A phenylalanine in a loop of the target is the landmark here: three phenylalanines from one helix of the binder crowd around it, with greasy strand residues on one side and a polar, partly acidic loop on the other. The target is the purine-binding chemotaxis protein CheW from a Calditrichota bacterium, an adaptor that links chemoreceptors to their signalling kinase. The binder is a 75-residue miniprotein. Nothing here has been tested in a lab: the structures are computed, and each effect is judged by how a structure prediction model rates the interface.

Target sequence: MQTTNGRNAQEIERFSIFELSGKLFGLDIIYSREVIPLPRFTPLPNSDEIFYGVFNNRGEIFPLVDISPILGLPAKQIQSDDMVILVEKEEGFCVGVLVDKIHSIIYVEQNELKSPRGLVSRTMENFLNGLIINGPNMIHILDIESLFKTKQLLAHY

Starting binder sequence: SREEFEEALRRLLEEFRERLAEEGLGDVLGRIEDDFEEIREAMLELHEEYPDVSDEQFLKLFEFFLNFFAARAAQ

Folding the sequences together gives this model.
């Protein structure tokens, strides 16, 4: 039995692709609970650039957030045709992430992820697991664990 | 019950204040107390508006906002 199986045993990663701020992002589908059109939401006090309010989806209440500023991007302007990804790290509380568009799921080998170092801002780099580069297209693969641990997007609820 | 939920919100907020003080963020707390009270009142209104949502979910939501406001103020 050989212990060199790591190269030949590389896992296939599955990413849901979305657009935000003119960029392509990938989210590991294990964190994506549901994708819905922008729902009606209740604005809350002192919610502005990152947090818009809350919404009830079939008896569960979720915060509606814009991760753009966390990534070093301009705060998103809400559009009526926006989409929301319900992102859940573990069983428990979900966060509704506001995005511009949803695209297809892609399948890649883990060794196809490129380092973002030197290719994106340091702020963005802190929240990426890698890049998928396909010609002119650059897909920013989110590190959901790091995103949920940021002081700007609660890691401990 | 409404009263049990109000008490649960109060206890969670007090525990959060103690955590901030222990982490040396007591001055941050002084800057955002009004925000905390506003969001607590919003939780009570949402609790009435959405009777199909559990108290546990509202408490998790409340803690999310407490952490969000504290993190923003500490920057």
């Amino acid at each position: 039995m050989q212990t060199t199986n790591g190269r030949n045993a590389q896992e296939i990663e599955r990413f849901s692709i979305f657009e935000l701020s003119g960029k392509l992002f990938g989210l590991d589908i294990i964190y994506s609970r549901e994708v819905i059109p922008l729902p009606r939401f209740t604005p809350l006090p002192n919610s502005d650039e990152i947090f818009y309010g809350v919404f009830n989806n079939r008896g569960e209440i979720f915060p509606l957030v814009d991760i753009s500023p966390i990534l070093g991007l301009p705060a998103k302007q809400i559009q009526s045709d926006d989409m929301v990804i319900l992102v859940e790290k573990e069983e428990g509380f979900c966060v509704g992430v506001l995005v511009d568009k949803i695209h297809s799921i892609i399948y890649v080998e883990q060794n196809e992820l490129k380092s973002p170092r030197g290719l994106v801002s340091r702020t963005m780099e802190n929240f990426l697991n890698g890049l998928i580069i396909n010609g002119p297209n650059m897909i920013h693969i989110l590190d959901i664990e790091s995103l949920f641990k940021t002081k700007q997007l609660l890691a401990h609820y | 019950s409404r009263e049990e939920f109000e008490e649960a919100l109060r206890r969670l907020l007090e525990e959060f204040r103690e955590r901030l003080a222990e982490e040396g963020l007591g001055d941050v707390l002084g800057r955002i107390e009004d925000d905390f009270e506003e969001i607590r009142e919003a939780m009570l209104e949402l609790h009435e508006e959405y009777p199909d949502v559990s108290d546990e979910q509202f408490l998790k939501l409340f803690e999310f906002f407490l952490n969000f406001f504290a993190a923003r103020a500490a920057q």

The landmark is the target's Phe51. The binder reaches its surroundings with helix 2, helix 3 and the loop between them. In each round, edits are made to the current lead, which changes only when a variant is predicted to beat it.

How is the thermodynamic favourability of binding affected by Phe65His? It is predicted to go down, by a large margin. In the starting design, the binder's Phe65, on helix 3, packs against the target's Leu44, Phe51 and Val54. The model finds no pose for the variant that it trusts, so there are no new contacts to read. Histidine is smaller and more polar, which probably suits this greasy spot poorly. The start remains the current lead.

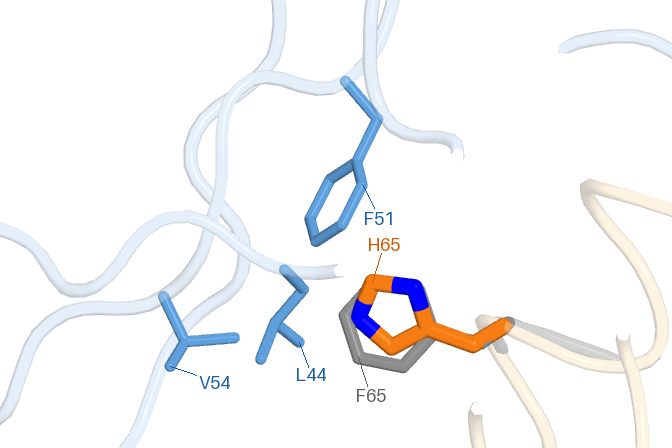
Phe65His on the binder, with the old side chain in gray, the new one in orange and the target's Leu44, Phe51 and Val54 in blue, laid onto the earlier design's pose. Dashes in these pictures mark polar contacts in a single prediction; the description keeps to bonds found in a majority of the models.

Would you be so kind as to tell me whether the Ala71Val variant binds more tightly or more loosely than the current lead? Neither, by prediction; it should bind about as well. The binder's Ala71, near the end of helix 3, touches the target's Lys151. Valine touches Leu153 instead, and the binder's Asn67 picks up Thr150. One small contact seems to replace another. The edit is not kept.

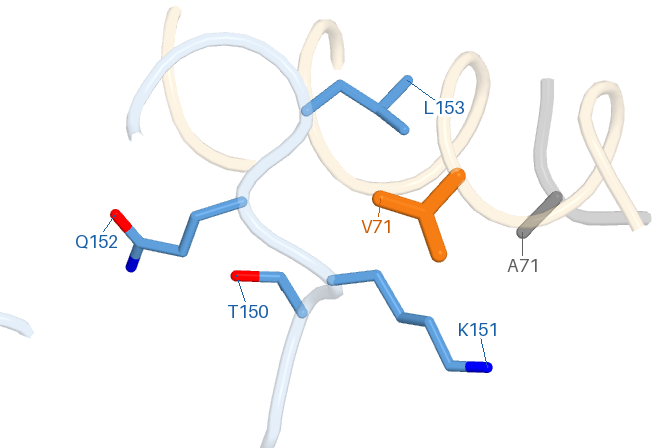
Ala71Val on the binder, near the target's Thr150, Lys151, Gln152 and Leu153.

Tell me plainly whether Ile39Met/Tyr50Trp helps or harms the binding. It helps, the model predicts. On helix 2, residue 39 keeps its contact with the target's Leu44 and adds Pro45. In the loop, Tyr50 gives up a hydrogen bond to Thr42, while Trp50 spreads over Val54, Phe55, Asn56 and Ile61. More nonpolar contact may be the reason, but the two edits come together and neither can claim the gain. Both carry forward.

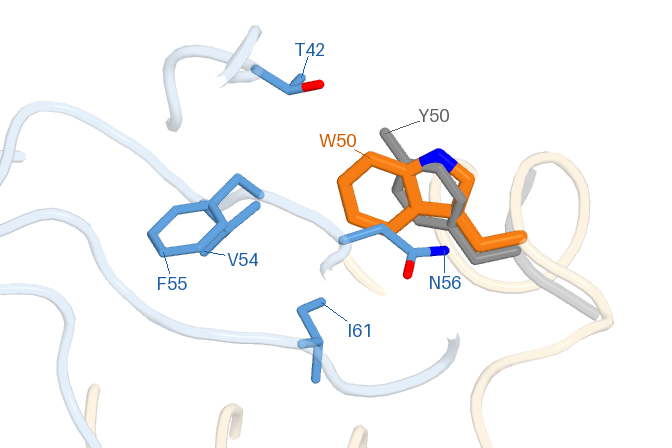
Tyr50Trp on the binder, beside the target's Thr42, Val54, Phe55, Asn56 and Ile61.

How does Phe68Asp change the favourability of binding? It is predicted to go up. The binder's Phe68, on helix 3, packs on the target's Phe51. Asp68 gives that up and hydrogen-bonds to the backbone of Asp48, although two negative charges now sit close together. The new hydrogen bond perhaps outweighs both the lost packing and the repulsion. Asp68 joins the current lead.

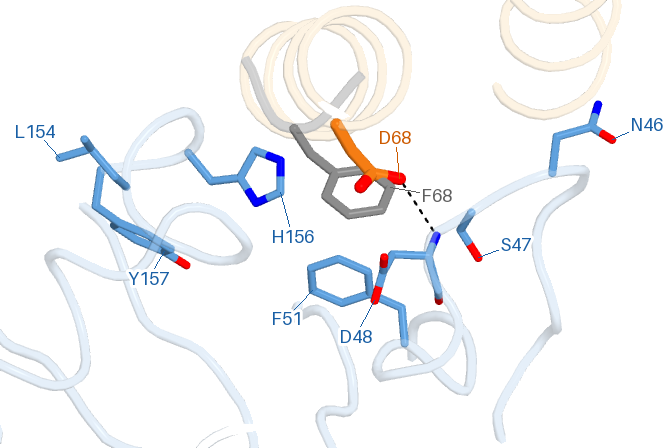
Phe68Asp on the binder, with the target's Asn46, Ser47, Asp48, Phe51, Leu154, His156 and Tyr157.

Would the Trp50Val variant bind the target more tightly or more loosely than the current lead? Far more loosely, according to the model. Trp50 covers four target residues, Val54, Phe55, Asn56 and Ile61; Val50 only grazes Asn56. Valine is probably too small to fill the space. Contacts shift elsewhere too, with the binder's Arg19 reaching the target's Tyr157. Trp50 stays.

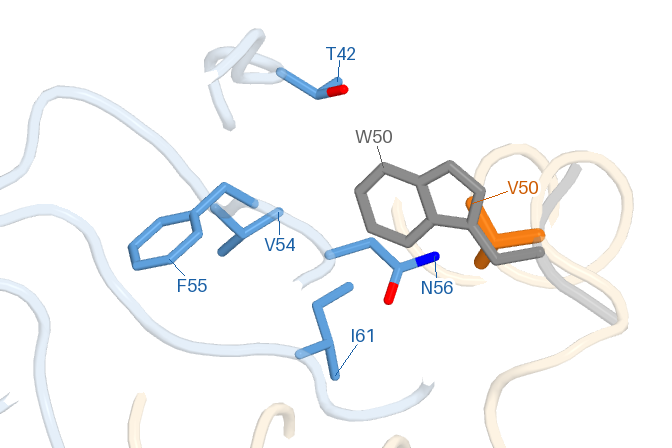
Trp50Val on the binder, facing the target's Thr42, Val54, Phe55, Asn56 and Ile61.

Does Met39Leu/Gln57His help or harm the binding? Neither, really, on the model's reckoning. Leu39 has only a light hold on the target's Leu44 and Pro45, where Met39 packs on both. At the start of helix 3, Gln57 hydrogen-bonds to the backbone of Gly59 and Ile61; His57 loses those bonds and rests on Glu60. New contacts from the binder's Phe65 to Pro63 and Arg72 to Ser47 may make up the difference. The lead is unchanged.

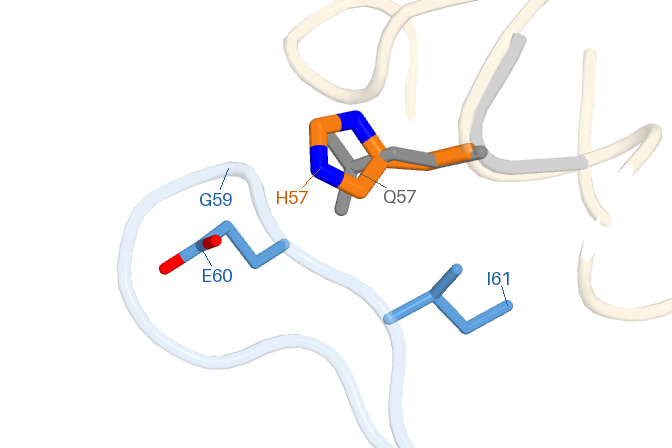
Gln57His on the binder, near the target's Gly59, Glu60 and Ile61.

What does Phe64Thr do to the favourability of binding? It is predicted to leave it about the same. That is surprising, since the binder's Phe64, on helix 3, packs on the target's Phe51 and Tyr157, while Thr64 touches only His156. Hydrogen bonds from the binder's Glu38 to Asn46 and from Asp68 to the backbone of Asp48 vanish as well. The contacts do not explain why so little changes. Phe64 is retained.

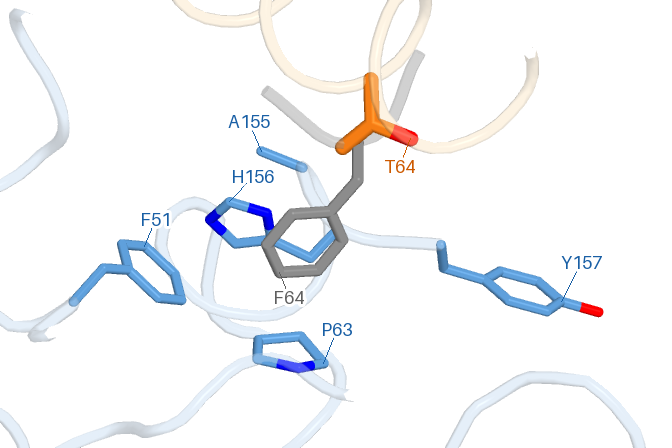
Phe64Thr on the binder, with the target's Phe51, Pro63, Ala155, His156 and Tyr157.

Kindly say whether the Asp35Tyr/Val53Gln variant binds more tightly or more loosely than the current lead. Much more loosely, unfortunately, if the prediction holds. On helix 2, Tyr35 still packs on the target's Asn46 but loses Asp35's hydrogen bond to it. In the loop, Gln53 keeps Val53's contacts with Gly59 and Ile61, yet its neighbour Asp52 lets go of Asn56 and Gly59. Tyrosine's bulk or glutamine's polarity could be to blame; the pair cannot be separated. Neither edit is kept.

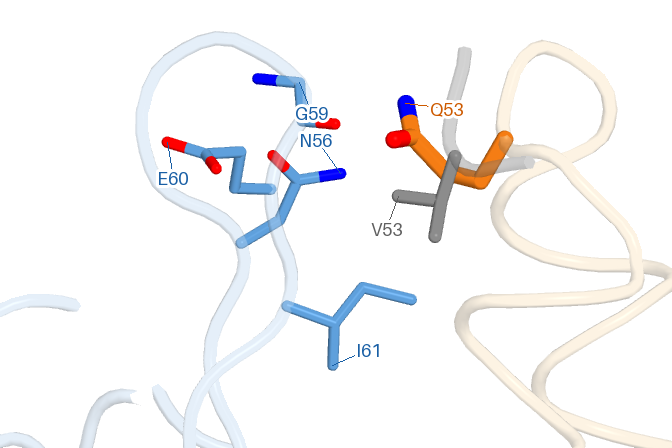
Val53Gln on the binder, close to the target's Asn56, Gly59, Glu60 and Ile61.

Tell me plainly: does Asp35Gln/Phe64Met help or harm? Neither, the model expects. Gln35 also loses the hydrogen bond to the target's Asn46 while still packing on it, so losing that bond need not be costly. Met64 keeps Phe64's contacts with Phe51 and Tyr157 and adds Pro63, as a long, nonpolar side chain plausibly can. The current lead stands.

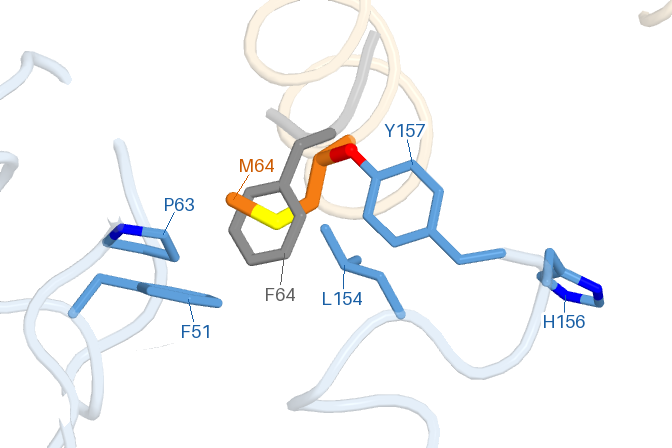
Phe64Met on the binder, among the target's Phe51, Pro63, Leu154, His156 and Tyr157.

How is the favourability of binding affected by Trp50Tyr? It is predicted to be essentially unaffected. Tyr50 gives up Trp50's contacts with the target's Val54 and Phe55 but keeps Asn56 and Ile61, and the binder's Leu46 now covers Val54. A second aromatic ring seems able to do most of the job. Trp50 remains in the lead.

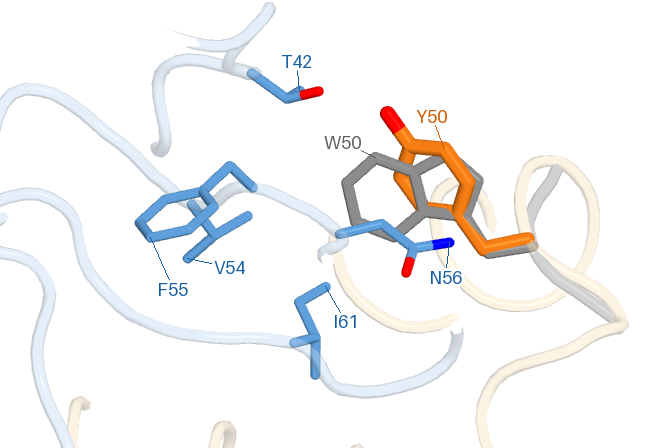
Trp50Tyr on the binder, against the target's Thr42, Val54, Phe55, Asn56 and Ile61.

Is the Met39Phe/Gln57Val variant a tighter or a looser binder than the current lead? Far looser, by prediction. Phe39 keeps the target's Leu44 but loses Pro45, and the binder's Met43 loses Leu44. Val57 packs on Ile61 but cannot make Gln57's side-chain hydrogen bonds to the backbone of Gly59 and Ile61. Since His57 loses those bonds too without a predicted penalty, they are not a sufficient explanation. Rigid Phe39 may fit less well, but the edits are untested apart. Both are dropped.

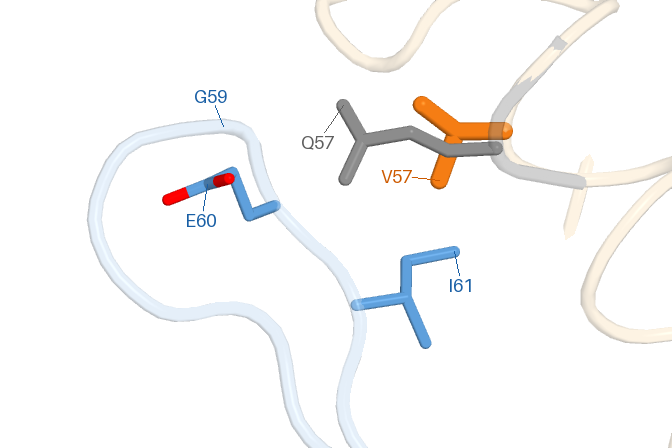
Gln57Val on the binder, by the target's Gly59, Glu60 and Ile61.

Does Gln75Asn help or harm the binder? Neither, as far as the model can tell. At the binder's very end, Gln75 packs on the target's Lys151, and Asn75 hydrogen-bonds to it instead. Both are polar and uncharged, so a similar result is unsurprising. Gln75 stays.

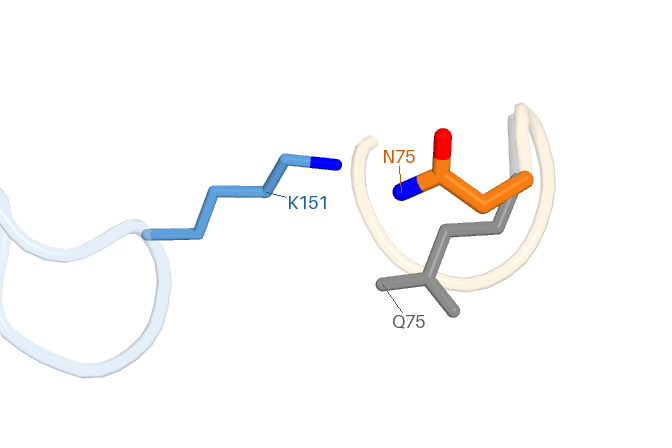
Gln75Asn on the binder, next to the target's Lys151.

What happens to the favourability of binding with Leu61Glu/Asp68Gln? It is predicted to hold about level. On helix 3, Leu61 packs on the target's Val54 and Ile61; Glu61 touches Ile61 and Pro63. Gln68 swaps Asp68's bond to the backbone of Asp48 for one to the backbone of Gln152, and packs on Phe51. Removing the like charge near Asp48 might offset a cost at 61, but the pair cannot show that. The lead does not change.

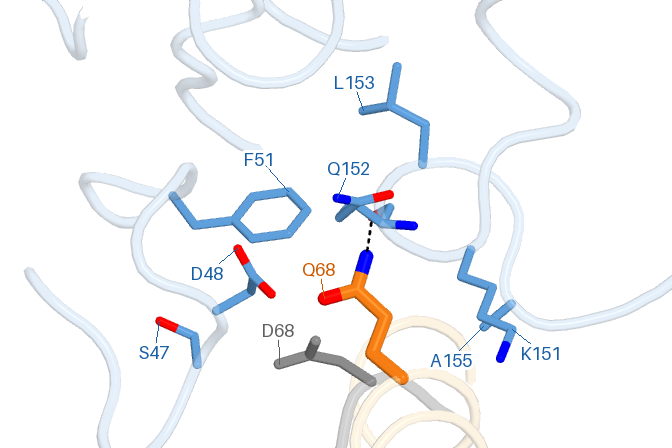
Asp68Gln on the binder, with the target's Ser47, Asp48, Phe51, Lys151, Gln152, Leu153 and Ala155.

Would you tell me whether the Leu61Ile variant binds more tightly or more loosely than the current lead? More tightly, the model predicts. Leu61 packs on the target's Val54 and Ile61. Ile61 of the binder trades Val54 for Phe62 and Pro63, still touching the target's Ile61, while Gln57 loses its bond to the backbone of Gly59. The branched side chain perhaps fits this strand better. Binder Ile61 is carried forward.

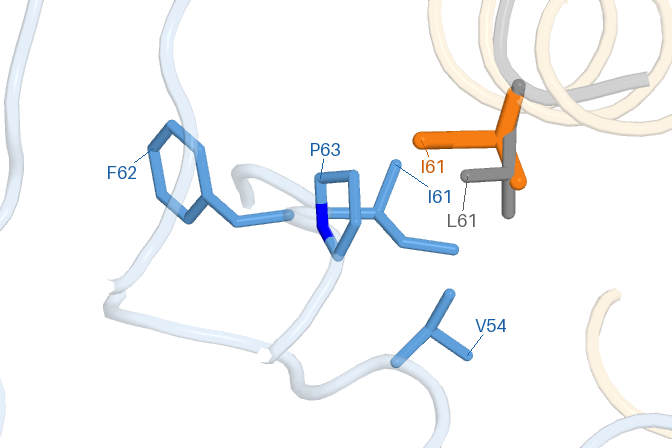
Leu61Ile on the binder, over the target's Val54, Ile61, Phe62 and Pro63.

Tell me plainly whether Ile61Glu helps or harms. It harms, by the model's estimate. Glu61 of the binder holds only the target's Ile61, losing Phe62 and Pro63, and Gln57 loses its bond to the backbone of Ile61. A negative charge is probably a poor match for a nonpolar patch. The binder's Ile61 stays.

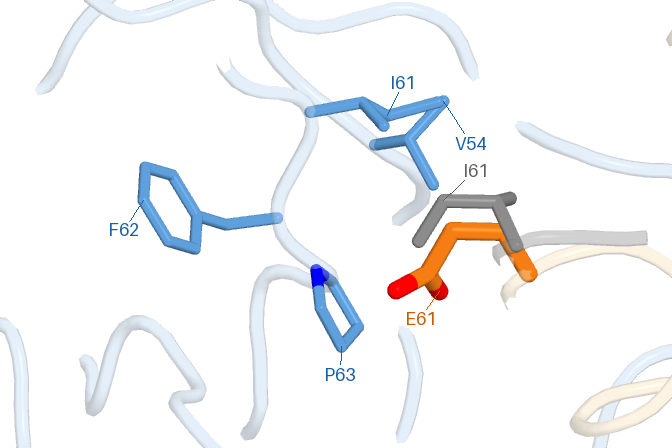
Ile61Glu on the binder, over the target's Val54, Ile61, Phe62 and Pro63.

How is the favourability of binding affected by Ala42Tyr/Asp52Asn? It is predicted to drop sharply. Tyr42, on helix 2, actually gains contacts: beyond Ala42's Pro45, it touches the target's Thr42 and Leu44 and hydrogen-bonds to the backbone of Pro43. Asn52 keeps Asp52's bond to Asn56 but loses Gly59. Elsewhere, the binder's Arg72 loses its salt bridge with Asp48. Tyrosine's bulk may disturb its surroundings, though the joint test cannot confirm it. Neither edit is kept.

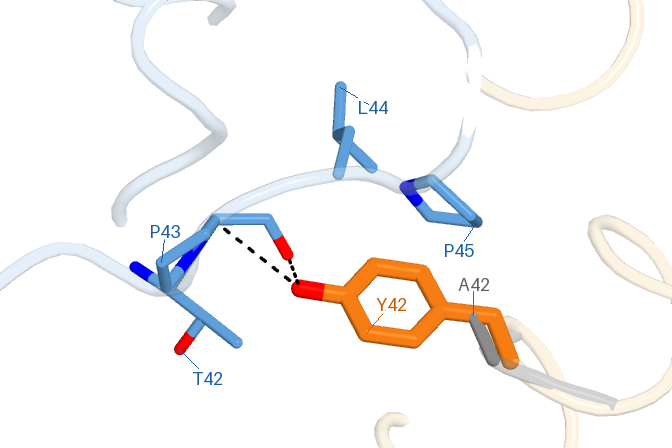
Ala42Tyr on the binder, near the target's Thr42, Pro43, Leu44 and Pro45.

The best design overall is therefore the start plus Ile39Met/Tyr50Trp, Phe68Asp and Leu61Ile, and it is predicted to bind far better than the start.

Final binder sequence: SREEFEEALRRLLEEFRERLAEEGLGDVLGRIEDDFEEMREAMLELHEEWPDVSDEQFLKIFEFFLNDFAARAAQ

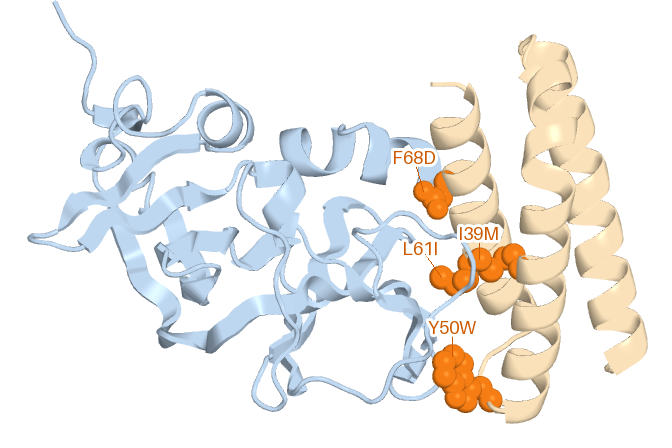
The whole final complex, with the target in pale blue, the binder in pale orange and the side chains that differ from the start as orange spheres.

What does this target want from a binder? The predictions favor a nonpolar core with polar contacts at its edge. Binder position 65 appears to need a large greasy side chain against the target's Leu44, Phe51 and Val54; histidine fares badly. Position 50 wants an aromatic ring: tryptophan and tyrosine are rated alike, valine far lower. Position 61 favors isoleucine over leucine and, more clearly, over glutamate. Position 64 is forgiving: threonine alone costs nothing noticeable, and methionine passes alongside another edit.

Near the target's Asp48, a polar side chain at position 68 looks better than phenylalanine. Aspartate has the direct support; glutamine has been tried only in company. Arg72 also pairs with Asp48 in the final model, but is never edited itself.

On helix 2, methionine at 39 belongs to a winning pair and leucine to a neutral one, while phenylalanine appears in a losing one. Tyrosine at 35 or 42 is likewise suspect rather than proven harmful. The cautious course is to avoid added bulk along this helix, avoid polar or charged swaps in the greasy core, and remember that extra contacts alone do not promise a better prediction.